User: How does this antibody Fv sit on its target, cytochrome c from a Saprospiraceae bacterium, or possibly one domain of it?

Target: MNKILSFIIVLSLLNSCNYVNYQQGQDLYKTNCATCHMPDGSGVNELYPSLNNLDQNSFNLSEMPCIIRNGLGNELSLIQMSGLEHLSEVEINNIVNYVLNDMNNLSLEFTIQQTEETLKDCSE

Starting design: VH: EVQLVQSGAEVKKPGASVKVSCKASGYTFTTFIMYWVRQAPGQGLEWIGEIDPFYLLTNFNEKFKSRATLTVDTSTSTAYLELSSLRSEDTAVYYCARILSKNYWGQGTLVTVSS VL: DIQMTQSPSSLSASVGDRVTITCKASQNVFLWLAWFQQKPGKAPKGLIRSANRLLSGVPSRFSGSGSGTDFTLTISSLQPEDFATYYCQQQNNVPHTFGQGTKVEIK

A model of the two together, with the target as the first chain:
Amino acid sequence: MNKILSFIIVLSLLNSCNYVNYQQGQDLYKTNCATCHMPDGSGVNELYPSLNNLDQNSFNLSEMPCIIRNGLGNELSLIQMSGLEHLSEVEINNIVNYVLNDMNNLSLEFTIQQTEETLKDCSE
Amino acid sequence: EVQLVQSGAEVKKPGASVKVSCKASGYTFTTFIMYWVRQAPGQGLEWIGEIDPFYLLTNFNEKFKSRATLTVDTSTSTAYLELSSLRSEDTAVYYCARILSKNYWGQGTLVTVSS
Amino acid sequence: DIQMTQSPSSLSASVGDRVTITCKASQNVFLWLAWFQQKPGKAPKGLIRSANRLLSGVPSRFSGSGSGTDFTLTISSLQPEDFATYYCQQQNNVPHTFGQGTKVEIK
Repeated sequence: MNKILSFIIVLSLLNSCNYVNYQQGQDLYKTNCATCHMPDGSGVNELYPSLNNLDQNSFNLSEMPCIIRNGLGNELSLIQMSGLEHLSEVEINNIVNYVLNDMNNLSLEFTIQQTEETLKDCSE
Repeated sequence: EVQLVQSGAEVKKPGASVKVSCKASGYTFTTFIMYWVRQAPGQGLEWIGEIDPFYLLTNFNEKFKSRATLTVDTSTSTAYLELSSLRSEDTAVYYCARILSKNYWGQGTLVTVSS
Repeated sequence: DIQMTQSPSSLSASVGDRVTITCKASQNVFLWLAWFQQKPGKAPKGLIRSANRLLSGVPSRFSGSGSGTDFTLTISSLQPEDFATYYCQQQNNVPHTFGQGTKVEIK
């Protein structure tokens, strides 16, 4: 009796643990990214590239954390993106997964370990 | 620390296949895309394709798509390029590389295709 | 495919010269352009990524500039070890095409 009830409760908790929630990544995107890339990821022509039209042929998973941390270009470039050096590795991971999986529906979950190693690789 | 070590030179006849290996060490193999590039004697660099070792996703230069196969063995941290139906113009040095975040290149594998 | 055209195809220069190599893309590649150096019999060596980001261990005399379709590699004061062939590569679209190369020779 009690063991069967305990199994049912554990199974229900396991189903809850399988839920993937991108709200933290979305909130971080709105705060840190949407001003330039737009809330829907559409970008602004040649100034800010679109982020809502990615597929596995048009992006490099290993570069996205480094682009967020370090930015692209510099103040002398026509195109530039400032780095977001204040974001934690977890925050960067949440943004990456929001863009890839909610905005673009790619189902390519980036692990925190992948994000951490990638950021270590591109650290100055 | 990071090393990409490729298999040795190969001599093949037209119509044969070749399989070049690239063993990675010094980093987490599955985190980074592996590129394959070739260079014919006296010529420039030509991108063949890439493989994501985590998702097992590949992208190819259309020129090679029908004859090239990219695979990995994550248990040995080794990437493979197989090129079939070899022709004399496939004579080249073949490189594996990890080039997007930091640049690491294998030493190259000369594949010679001659009758 | 995006065509990458380098200019010049070759040049001769002396130690201490300022060398400029250009790379034109047939369509917008934003900042997704890399530069490589290759010496005879050796694997290529990365110099610059993302148009202007110097890779670790690359001397500061190397610099990159440009965006969109027009890019430049500059060597501010050419050294004996800089005599090599230089390639640009766009990384915006598959296939990630290389330029044809620019050979820098001693004069």

Expert: Every structure and outcome here is computed, not measured. With each chain numbered sequentially, VH lies against the target's helical residues Gln114, Glu117, Thr118 and Asp121 and reaches the loop around Leu108. VL covers target Pro49, Leu72 and Ile79, and both chains meet target Glu63.

User: The first round is VH R98Q. Arg98, in CDR-H3, forms a salt bridge with target Asp121. Would the replacement strengthen predicted binding?

Expert: No, it is predicted to weaken it, and the variant has no reliable pose. Glutamine is shorter and neutral, so losing the charge pair is the likely cause.

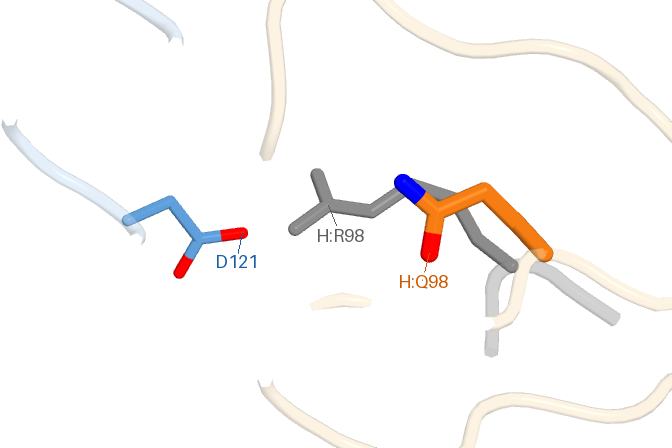
VH R98Q beside target Asp121, with the old side chain gray, the new one orange and target residues blue. The close-ups each come from a single predicted structure, whose polar contacts are dashed; the discussion ignores those that don't recur across predictions.

User: VL Asn52, in CDR-L2, rests against target Gly73. Is N52S bad news for predicted binding?

Expert: It is neither good nor bad, so the parent sequence stays. Ser52 only grazes target Gly73 and Asn74, which suggests that the original contact contributes little.

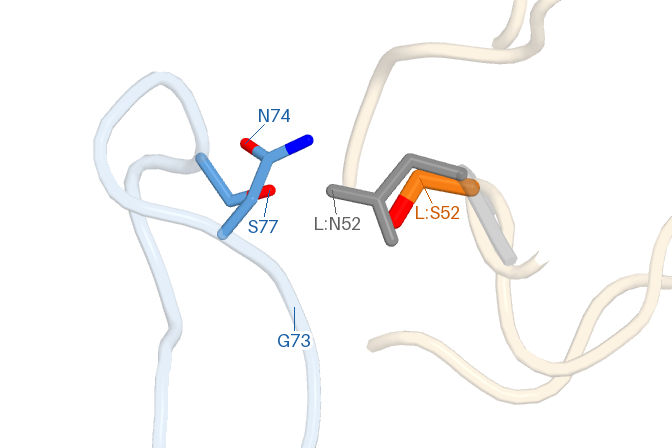
VL N52S with target Gly73, Asn74 and Ser77.

User: VH Phe32, in CDR-H1, packs against target Glu117, Thr118 and Asp121. Does modelled binding get worse or better with F32H?

Expert: Worse, most likely, and the model cannot place the variant with confidence. Histidine keeps a ring, but a smaller, more polar one may cover this helix less well.

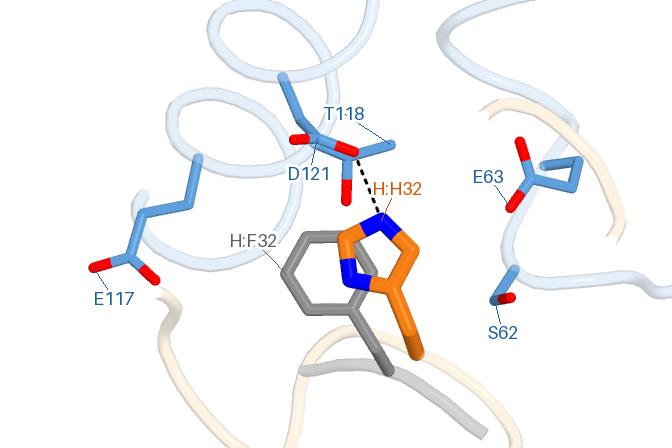
VH F32H with target Ser62, Glu63, Glu117, Thr118 and Asp121.

User: Say we put Y27R into VH, where Tyr27 of CDR-H1 has no lasting target contact. Gain, loss or no real change?

Expert: A predicted loss, with no dependable pose. Contacts don't explain it. The tyrosine may support the loop's shape, which could matter more than adding positive charge near an acidic surface.

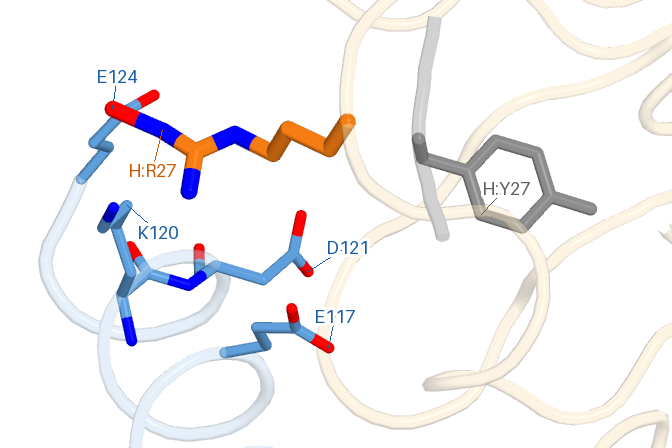
VH Y27R with target Glu117, Lys120, Asp121 and Glu124.

User: VH Thr31 lies against target Glu117, and VH Asn59 against target Asn57. If the binder carried both T31Q and N59L, would it bind more strongly?

Expert: No, binding is expected to weaken, and the pose is uncertain. Glutamine adds length and leucine removes a polar group, but neither can be blamed individually. The starting design remains the parent sequence.

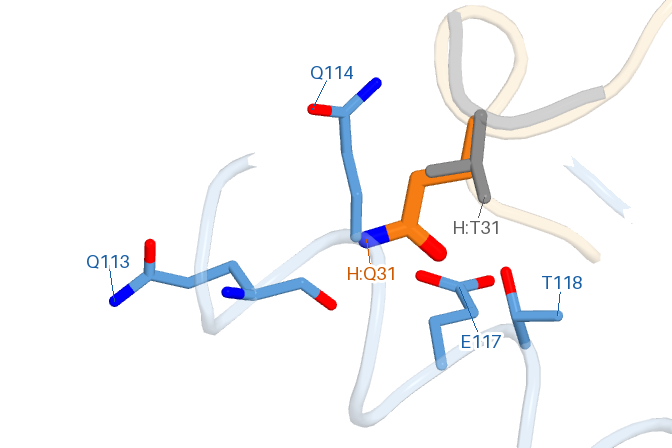
VH T31Q, with the variant laid onto the earlier design's pose, near target Gln113, Gln114, Glu117 and Thr118.

User: In VH CDR-H3, Leu100 packs against target Asn60 and Glu63, and Lys102 against target Asp121. Are L100N and K102R together bad news?

Expert: No, they are good news in the predictions, and both enter the parent sequence. Asn100 sits lightly against target Glu63 and Asp121. Arg102 forms a salt bridge with Asp121 and hydrogen bonds to the backbone of Asp121 and Ser123, while VH Thr31 gains a hydrogen bond to target Glu117. Arginine's broad, hydrogen-donating tip plausibly suits this acidic patch, though the two replacements share the credit.

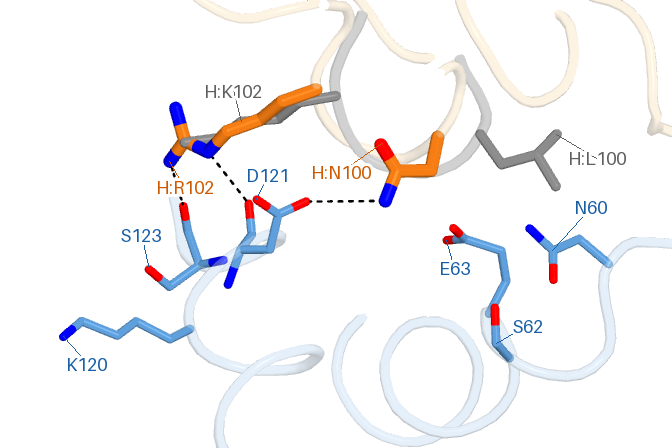
VH K102R and L100N with target Asn60, Ser62, Glu63, Lys120, Asp121 and Ser123.

User: VL Asn92, in CDR-L3, makes a backbone-to-backbone hydrogen bond with target Phe59. Is binding worse or better with N92Y?

Expert: Better, by prediction, so Tyr92 is carried forward. The backbone bond persists, and new packing appears elsewhere: VL Trp32 on target Pro49, VH Ile33 on target Asn60 and VH Asn100 on target Glu63. VL Arg53 loses its bond to target Gly71. The tyrosine gains no contact itself, so it may help by settling neighbouring loops.

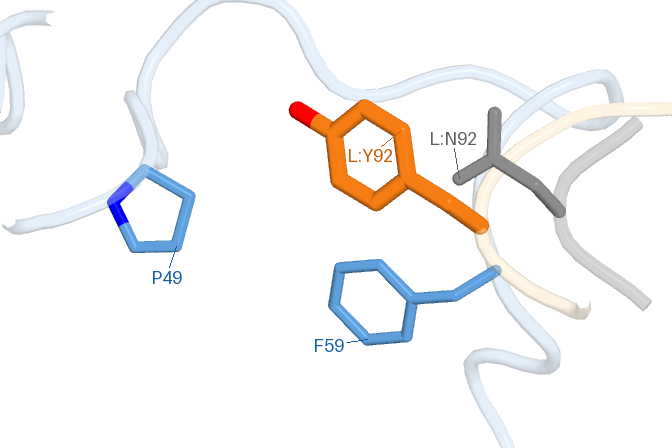
VL N92Y with target Pro49 and Phe59.

User: Suppose we make VH F54K, where Phe54 of CDR-H2 leans on target Gln114. Gain, loss or no real change?

Expert: A large predicted loss. Lys54 still packs on Gln114 and adds hydrogen bonds to it and to the target's Glu109 backbone, while VL Trp32 loses target Pro49. Exposed hydrogen bonds compete with water, so they probably cannot compensate for a rigid, hydrophobic ring.

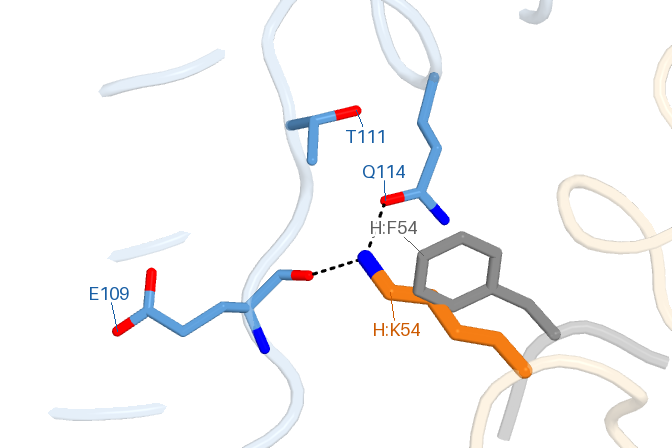
VH F54K with target Glu109, Thr111 and Gln114.

User: VL Ser50, in CDR-L2, touches target Leu72. Would S50V make binding stronger?

Expert: No, it is modelled as weaker. Val50 still meets Leu72, and VL picks up contacts, including a salt bridge from its Arg49 to target Glu63. However, VH Ile33 and Tyr35 lose target Asn60, and VH Asn100 loses its packing on Glu63. The branched side chain may shift the Fv at VH's expense.

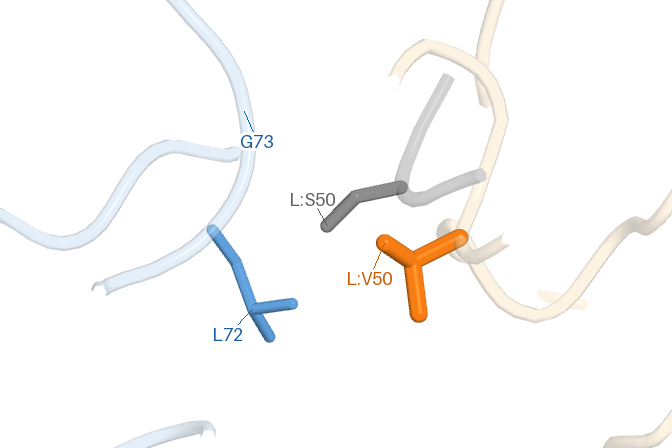
VL S50V with target Leu72 and Gly73.

User: The next round pairs VL S50G, at that same Leu72 contact, with VL N93D, where Asn93 just brushes target Asn57 and Ser58. Is that bad news?

Expert: Yes, predicted binding falls, and the parent sequence stands. Gly50 hardly reaches target Leu72 and Gly73, and Asp93 holds no stable contact. VH CDR-H2 gains some packing, but VL Tyr92 and Val94 lose their backbone bonds to target Phe59 and Asn57. Disturbing that pairing may be the cost, though either replacement could be responsible.

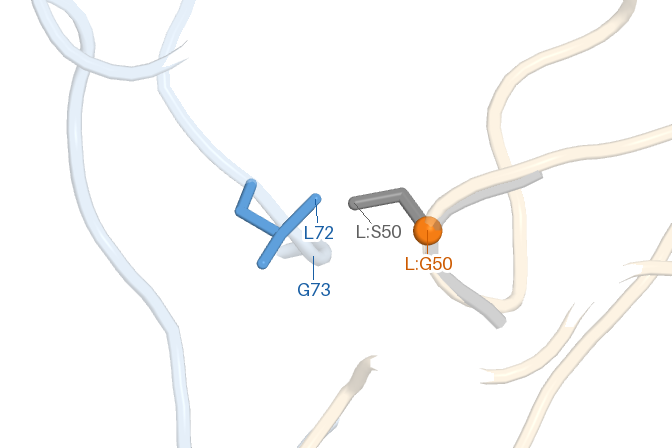
VL S50G with target Leu72 and Gly73.

User: VH Tyr55 packs on target Leu108 and hydrogen bonds to the backbone of target Glu109. Worse or better with Y55L?

Expert: Far worse, the predictions say. Leu55 keeps the Leu108 contact, and VH Leu57 also packs there, but the hydrogen bond is gone. Hydrophobic contact alone seems a poor substitute for tyrosine's ring and hydroxyl.

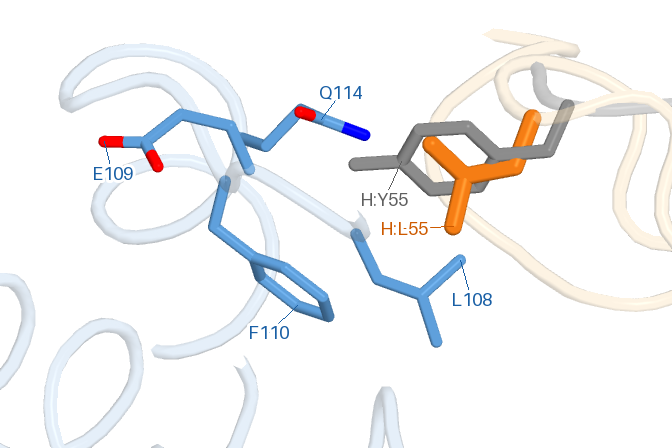
VH Y55L with target Leu108, Glu109, Phe110 and Gln114.

User: Say we introduce VH D52W, where Asp52 of CDR-H2 makes no consistent target contact. Gain, loss or no real change?

Expert: A predicted gain, and Trp52 joins the parent sequence. It packs against target Leu61, Ser62 and Phe110. VH Tyr55 gains a hydrogen bond to target Gln114 and VH Ser101 one to target Glu63, although CDR-H3 gives up some contact with target Asp121. The large indole probably fills a mostly hydrophobic space that aspartate leaves unused.

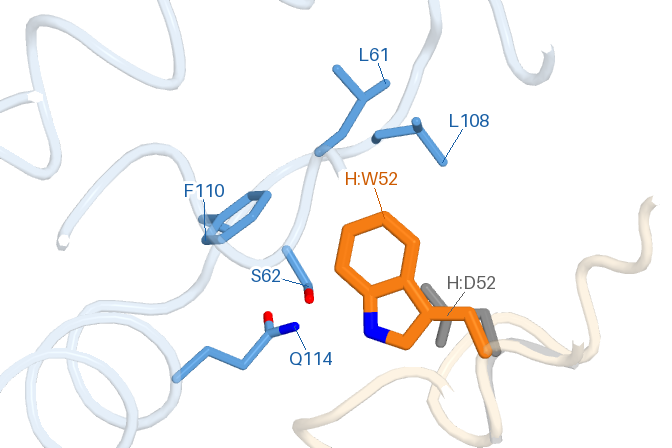
VH D52W with target Leu61, Ser62, Leu108, Phe110 and Gln114.

User: VH Phe32 now packs on target Thr118 and Asp121, and VL Trp32 on target Pro49, Phe59 and Leu72. Would VH F32V with VL W32Y strengthen binding?

Expert: No, the computed binding weakens. Val32 only skims target Ser62 and Asp121, while Tyr32 keeps Phe59 and Leu72 but loses Pro49. Both side chains shrink, so reduced packing is a reasonable explanation. Their effects cannot be separated, though the F32H result also points to a preference for phenylalanine.

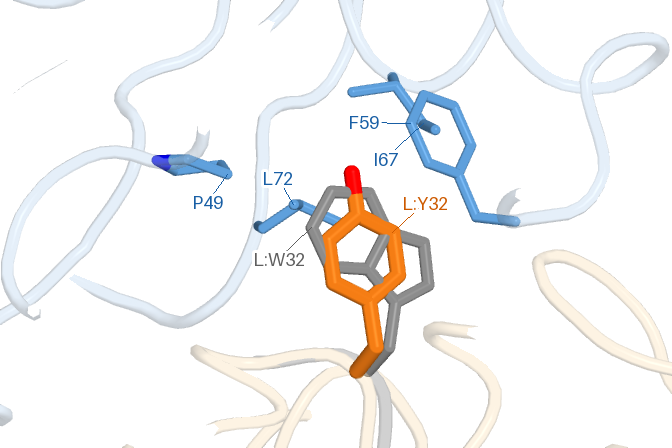
VL W32Y with target Pro49, Phe59, Ile67 and Leu72.

User: VH Leu57 lies against target Gln56 and Leu108. Is L57S bad news?

Expert: Neither good nor bad: predicted binding is about the same, and the parent sequence keeps leucine. Ser57 has no persistent target contact, but VH Trp52 now packs on Leu108, which may make up for it.

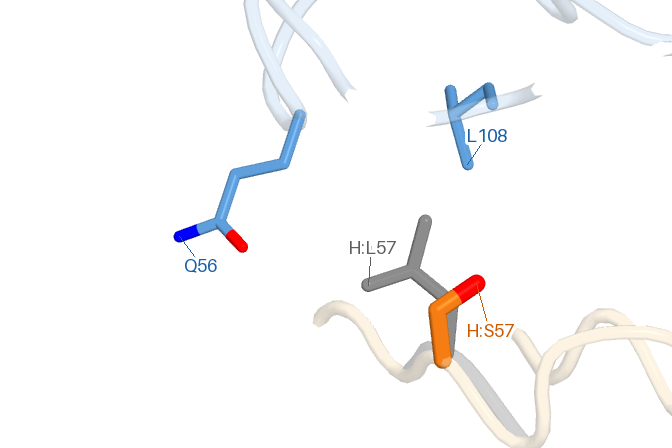
VH L57S with target Gln56 and Leu108.

User: Which design comes out best overall?

Expert: The one carrying VH D52W, L100N and K102R with VL N92Y. Its predicted binding is far better than the starting design's, and its interface is modelled with confidence.

Final design: VH: EVQLVQSGAEVKKPGASVKVSCKASGYTFTTFIMYWVRQAPGQGLEWIGEIWPFYLLTNFNEKFKSRATLTVDTSTSTAYLELSSLRSEDTAVYYCARINSRNYWGQGTLVTVSS VL: DIQMTQSPSSLSASVGDRVTITCKASQNVFLWLAWFQQKPGKAPKGLIRSANRLLSGVPSRFSGSGSGTDFTLTISSLQPEDFATYYCQQQYNVPHTFGQGTKVEIK

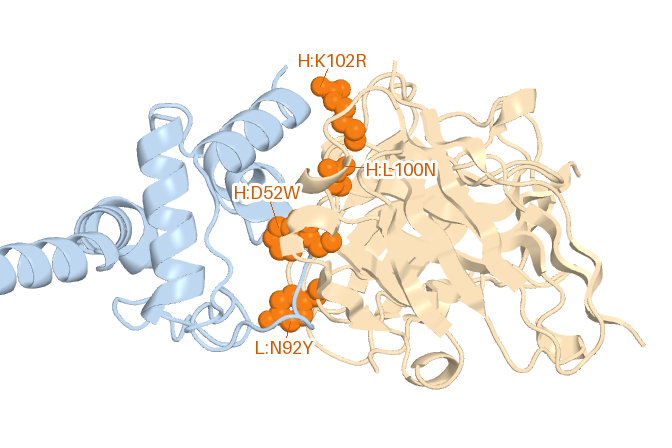
The whole final complex, with the target pale blue, the binder pale orange and side chains that differ from the start as orange spheres.

User: What does this target want from a binder?

Expert: The predictions favor aromatic packing in VH: Trp52 against target Leu61, Ser62 and Phe110, Phe54 on Gln114, Tyr55 at Leu108 and the Glu109 backbone, and Phe32 on Thr118 and Asp121. They also favor positive charge facing target Asp121 and Glu124, supplied by VH Arg98 and Arg102. Arg102 is supported only as a pair with Asn100, which ends up hydrogen bonding to target Glu63.

In VL, they favor tyrosine at 92, intact CDR-L3 backbone bonds to target Asn57 and Phe59, and serine over valine at 50. Trp32 over target Pro49, Phe59 and Leu72 looks worth keeping, though it is never replaced alone. VL 52 and VH 57 each tolerate serine.

They argue against neutralizing VH Arg98, putting arginine in place of VH Tyr27, and giving up the interface rings, above all VH Phe54 and Tyr55, even in exchange for extra hydrogen bonds.